# Substitutions in an antibody Fv directed at a Rieske domain

The target was the Rieske (2Fe-2S) region from *Rhodospirillum rubrum*.

Target sequence: MAAARSVQALCALADLGDPGARGLRVSDGDGLPLRLVVVRRGQGVFGYVNSCPHNHIPLDFRPDDFFDLDHRYIQCATHGALFLIDSGLCVEGPCKGDRLRPIALSVRDGIVFGEIP

Starting Fv (each chain numbered sequentially; H: marks heavy residues, L: light residues, and no prefix the target's): VH: DVQLQESGPSLVKPSQTLSLTCSVTGDSIAGDFWSWIRKFPGNRLEYMGYVYDEEYKFYNPSLKSRISITRDTSKNQYYLDLNSVTTEDTATYYCANLYYGYWGQGTLVTVSA VL: DIVLTQSPATLSVTPGNSVSLSCRASQSIGYKLHWYQQKSHESPRLLIKYATQRESGIPSRFRGRGRGTRFRLSINSVETEDFGMYFCQQSARMPLTFGGGTKLEIK

Co-folded model of the target and the binder:
């Protein structure tokens, strides 16, 4: 049986920088903790499960630190893998070719909502 | 509120293994990064490494194969083992969770014959 | 390893005056530089994260500036509780590294 999805309010759009990223912890459809990351760049907001596809540990070693030095990529803090912000595709590092697991986002009345699995 | 407390011997002889325990109360250690940091005489700080789980850890290359960091989630503790110590390993040892900014109070370990 | 060089090693100041502490990185670390205070017999206390962001509860007299390889911590109107050691720390690359520290002491 597939787990039911729920739409949850995640954060205010204004609380994200541009470019900006924020880590969040939510409960999934089974009541288990799930780490997410919301990334803003220009007009786009992008959501992913905060888990490196290589080793399944969080991308940020310190809170909300998800970018490379130039804010061009999402970067895994533990081994430096680089991911495209708008697709989650790994373009450099041990998981090259893999992807971050996406979370569908929508923005309404300045609030970012996510479809939680 | 989360608290970290280091425990272990304050005196270790050269060539022995330095073993310390960090006891964590107020939250589970599962699913987070747990670090060891030491401060030498003269105020130099060194990041030693972290444990995330049994598979994923980081050790500072300066410590090579001398260091091991492990955890026991049933006791909510994590551990430092530093092998083959010398007097240069005399330092105050801190356990820490740098994500949330939690530090233990530190424990001085002296390596002396 | 990324080397952080702090200067001066010791800074003597009369309470009420202002000071500025320097931290230089051996390579660019972007904004990923943090400042800690450590008083005698205490654990390090995070003051400034990501070069400029004061941690909650830190007085506004503490201000961080810089990006890349050059960073400064300013303390306006130093108070008696400010004396102690100050360390910069980078989080751009593992292993995390600390500067050698600046001792702020009463003149």

All structures and changes in binding described here were predicted by computer, and none was measured experimentally.

## Step 1. L:Y31K

L:Y31, in CDR-L1, hydrogen-bonded to D65 and lay against the target histidine H71. With lysine in its place, predicted affinity was lower, and the starting Fv remained the working design. The variant could not be placed reliably on the target, so the cause was unclear.

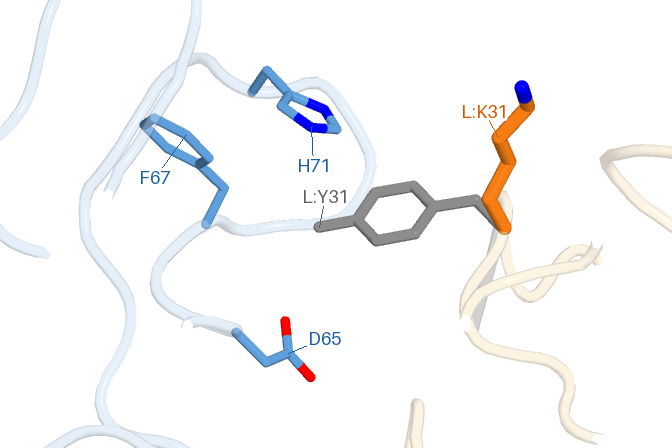
L:Y31K near D65, F67 and H71, with the old side chain in gray, the new one in orange and target residues in blue. These views use one predicted model apiece and draw its polar contacts as dashes; only those that persist from model to model count as bonds in the text.

## Step 2. H:F33Y + L:M94L

H:F33, in CDR-H1, rested on I57, P58, F61 and T78, while L:M94, in CDR-L3, also touched F61. The pair was predicted to destabilize the complex severely and was discarded. No dependable binding geometry emerged. Both substitutions altered one largely nonpolar contact, but their effects could not be separated.

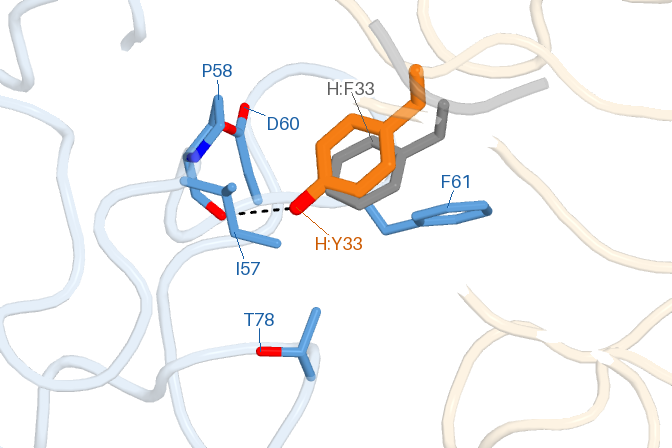
H:F33Y with I57, P58, D60, F61 and T78.

## Step 3. H:Y50D

The ring of H:Y50, in CDR-H2, lay against F61. Aspartate made the modelled interaction much weaker and was not kept. The variant's position on the target was uncertain, but a short, charged side chain was probably a poor replacement for a ring beside phenylalanine.

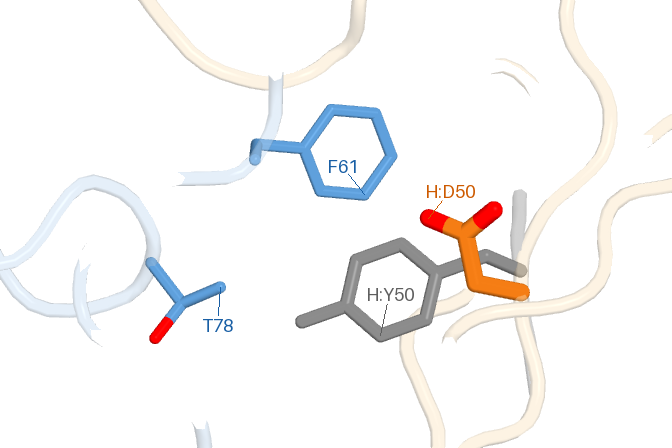
H:Y50D with F61 and T78.

## Step 4. L:M94F

L:M94 had touched only F61. Phenylalanine was predicted to boost binding greatly, and this variant became the working design. The new ring reached both F61 and T78; elsewhere, L:R67 gained a hydrogen bond to the L69 backbone. A broad, rigid ring probably covered this patch better than flexible methionine.

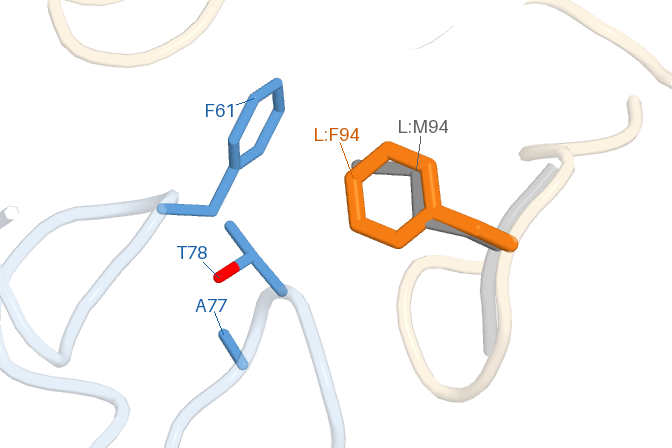
L:M94F with F61, A77 and T78.

## Step 5. H:F33V + L:F94Y

H:F33 and L:F94 shared F61 and T78, with H:F33 also covering I57 and P58. Predicted affinity fell sharply, and both phenylalanines stayed. Valine only grazed I57, and the new tyrosine retained T78 alone. Although some contacts formed elsewhere, H:Y50 left F61 and L:K32 lost its salt bridge to D65. Uncovering F61 was a plausible cause, to which either substitution could have contributed.

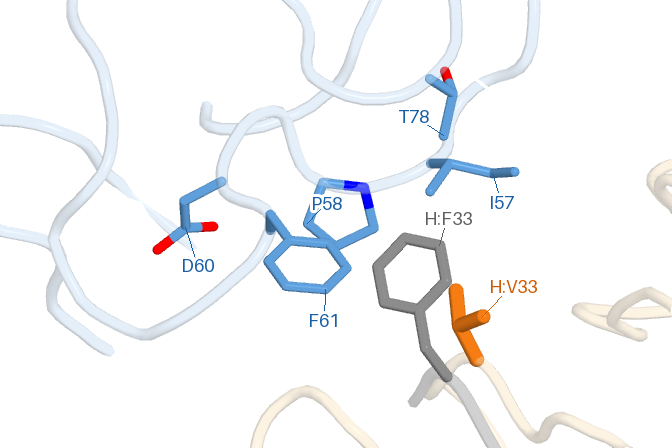
H:F33V with I57, P58, D60, F61 and T78.

## Step 6. H:F33Y + L:Y50F

H:F33 sat on the patch around F61. L:Y50, in CDR-L2, touched D65 and hydrogen-bonded to the backbone of R62 and P63. Moving a hydroxyl between these positions weakened the modelled interaction, and the pair was dropped. H:Y33 preserved the ring contacts and added a bond to the P58 backbone, whereas L:F50 kept only its contact with D65. The lost backbone bonds may have outweighed the new one, though neither substitution was tested alone.

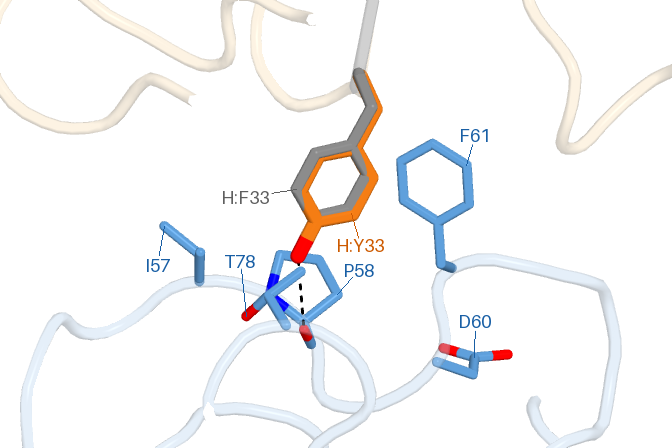
H:F33Y with I57, P58, D60, F61 and T78.

## Step 7. H:Y56N + H:Y99K

H:Y56, in CDR-H2, leaned on N55 and I57. H:Y99, in CDR-H3, hydrogen-bonded to D60 and lay along F61, R62 and P63. Together the substitutions were predicted to diminish binding, so the working design stood. Asparagine added a hydrogen bond to N55. Lysine retained only P63 and brought positive charge near R35, while the H:D32 salt bridge to R35 and the H:Y100 bond to R25 disappeared. Repulsion and lost ring contacts made lysine the likelier culprit.

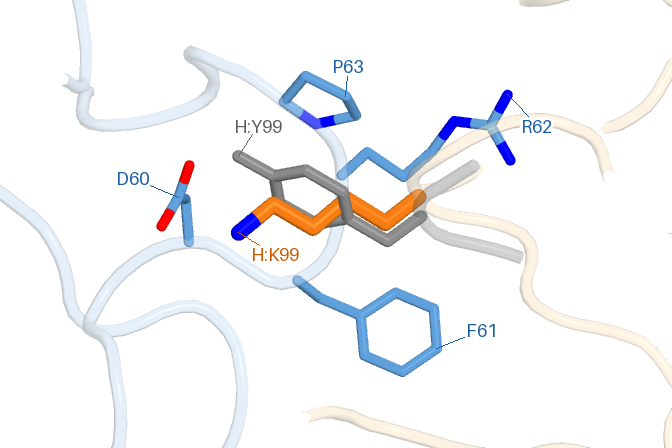
H:Y99K with D60, F61, R62 and P63.

## Step 8. L:Y31R

L:Y31 contacted D65 and H71. Arginine left predicted affinity essentially unchanged and was not adopted. It made no persistent target contact, and the bond from L:R67 to L69 lapsed. The tyrosine's contacts thus seemed dispensable in this design, which left the lysine result of step 1 unexplained.

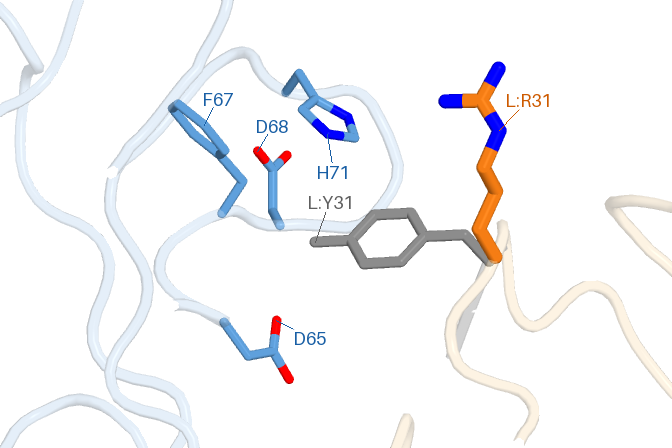
L:Y31R with D65, F67, D68 and H71.

## Step 9. L:I29M

L:I29, in CDR-L1, just brushed L69. The modelled interaction was about as strong with methionine, and isoleucine was retained. Methionine also merely skimmed L69, suggesting that this position was too peripheral for a conservative exchange to matter.

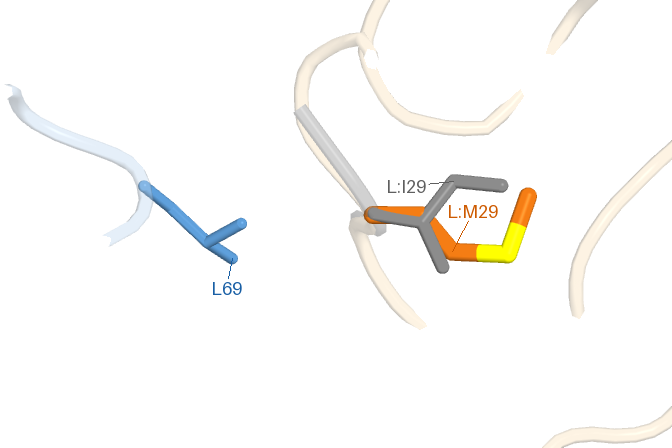
L:I29M with L69.

## Step 10. H:Y56N

H:Y56 touched N55 and I57 without hydrogen bonding. On its own, asparagine was predicted to stabilize the complex, and it joined the working design. It kept both contacts and hydrogen-bonded to the side chain and backbone of N55. A compact amide apparently suited this polar neighbor better than a large ring. The result also implicated H:Y99K in the loss at step 7.

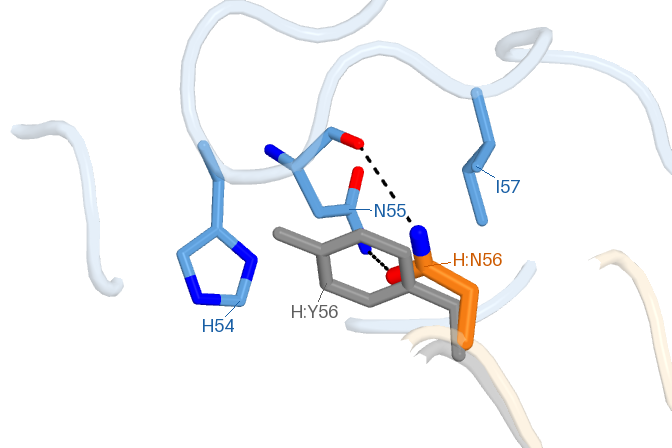
H:Y56N with target residues H54, N55 and I57.

## Step 11. H:D32E + L:S91N

H:D32, in CDR-H1, formed salt bridges with R25 and R35 on the target's strands. L:S91, in CDR-L3, scarcely reached R62 and D65. Predicted affinity was higher with the pair, and both were carried forward. Glutamate preserved the salt bridges, while asparagine settled against R62 and hydrogen-bonded to it. That added contact offered an explanation, but the longer acid might also have helped.

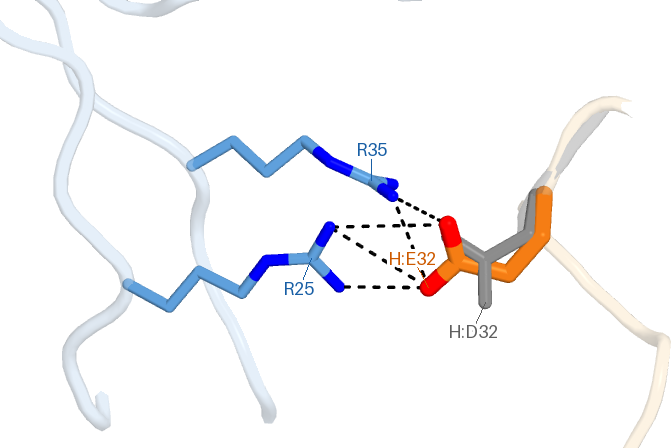
H:D32E with R25 and R35.

## Step 12. H:E32W + L:G30D

H:E32 paired with R25 and R35, and L:G30, in CDR-L1, lay only marginally against L69. The modelled interaction became weaker, and neither substitution was kept. Tryptophan touched both arginines but could not form salt bridges, and H:Y100 lost its bond to R25. Aspartate gained a hydrogen bond to H71. The loss of charge pairing probably dominated, although the two effects were not isolated.

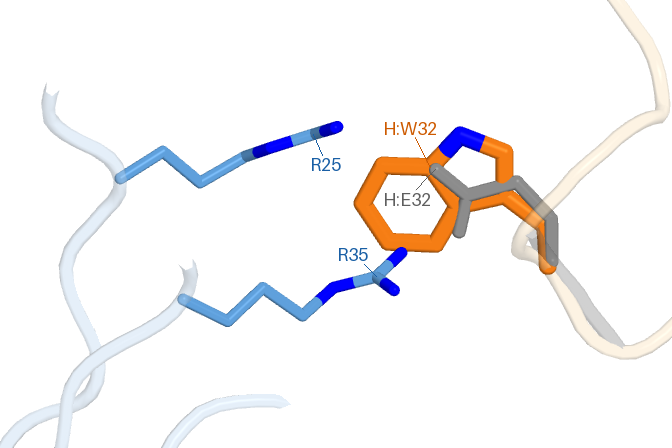
H:E32W with R25 and R35.

## Step 13. H:Y99E

H:Y99 now hydrogen-bonded to D60 and rested on R62 and P63. Glutamate was predicted to diminish binding markedly, so tyrosine stayed. The acid formed salt bridges with R25 and R35 and still touched P63, but gave up D60 and R62. Those arginines already had a partner in H:E32, and a second one apparently could not replace the tyrosine's fit along the loop.

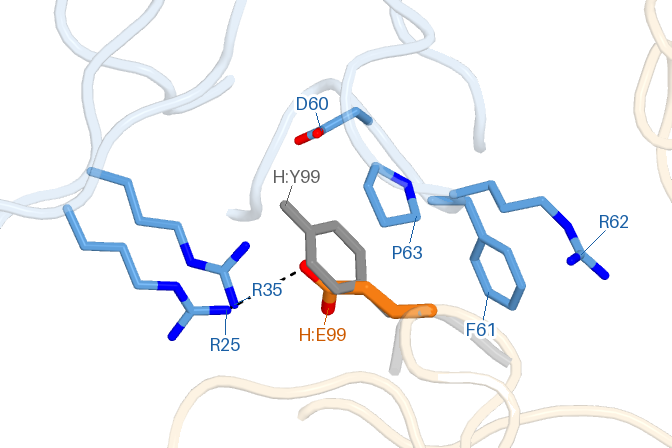
H:Y99E with R25, R35, D60, F61, R62 and P63.

## Step 14. H:G31K

H:G31, in CDR-H1, hydrogen-bonded to R35 through its own backbone. Lysine had no appreciable effect on predicted affinity, and the working design kept glycine. The bond survived, as was reasonable for a contact that needed no side chain.

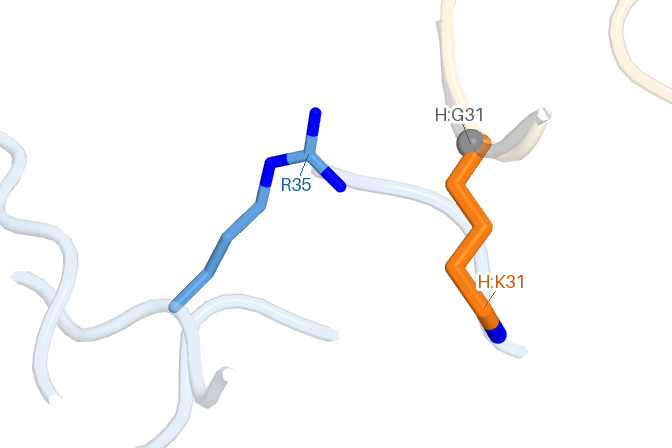
H:G31K with R35.

## Step 15. H:G31E + H:Y99V

H:G31 supplied the backbone bond to R35, while H:Y99 engaged D60, R62 and P63. A large drop in predicted affinity followed, and the pair was set aside. Glutamate maintained the backbone bond, but valine reached only P63, and new bonds to R62 from H:L98 and L:Y50 did not compensate. Steps 13 and 14 pointed toward the missing tyrosine as the cause, without clearing H:G31E.

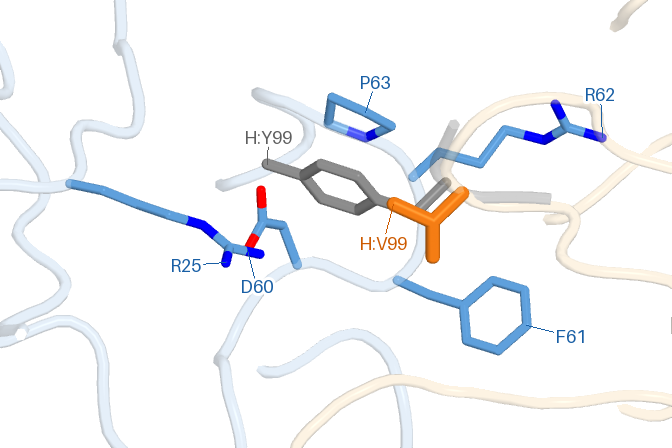
H:Y99V with R25, D60, F61, R62 and P63.

## Step 16. L:F94D

L:F94 covered F61 and T78. Aspartate was predicted to destabilize the complex greatly and was rejected. It found no lasting target contact; H:Y50 also lost T78, and L:N91 shifted from R62 to D65. As in step 3, a small acid seemed ill suited to the surface around F61.

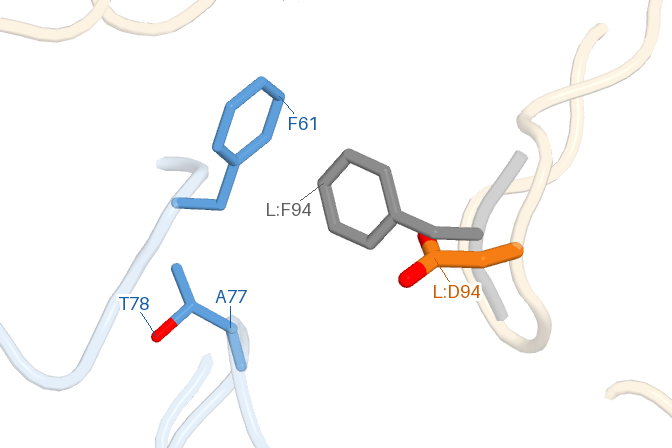
L:F94D with F61, A77 and T78.

## The final design

The best design overall was the one reached in step 11, carrying H:D32E + H:Y56N + L:S91N + L:M94F. Its predicted affinity was much higher than that of the starting Fv, and its interface was modelled with confidence.

Final sequence: VH: DVQLQESGPSLVKPSQTLSLTCSVTGDSIAGEFWSWIRKFPGNRLEYMGYVYDEENKFYNPSLKSRISITRDTSKNQYYLDLNSVTTEDTATYYCANLYYGYWGQGTLVTVSA VL: DIVLTQSPATLSVTPGNSVSLSCRASQSIGYKLHWYQQKSHESPRLLIKYATQRESGIPSRFRGRGRGTRFRLSINSVETEDFGMYFCQQNARFPLTFGGGTKLEIK

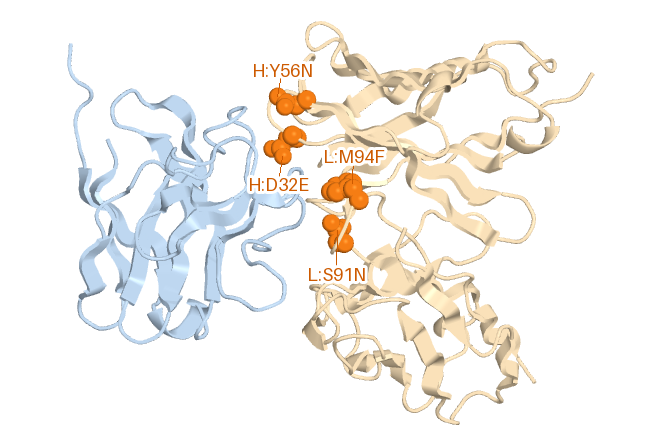
The final complex, with the target in pale blue, the Fv in pale orange and side chains that differ from the start as orange spheres.

## What the predictions favored

The predictions favored aromatic cover for the patch formed by I57, P58, F61 and T78: phenylalanine at H:33 and L:94, and tyrosine at H:50. They also favored tyrosine at H:99, which combined a bond to D60 with ring contact along R62 and P63.

Around this core, the preferred designs matched polar groups closely. Asparagine at H:56 bonded to N55, an acid at H:32 paired with R25 and R35, and L:N91 joined L:Y36 and L:Q89 in bonding to R62. L:Y50 bonded to the P63 backbone, and L:K32, which was never varied, paired with D65. By contrast, L:29 and H:31 accepted methionine and lysine, respectively, with no predicted gain.

The predictions argued against acids beside F61 and against charged replacements for H:Y99, even when new salt bridges formed. Evidence from paired substitutions also cautioned against shrinking H:F33 or H:Y99, neutralizing H:32, or removing the hydroxyl of L:Y50.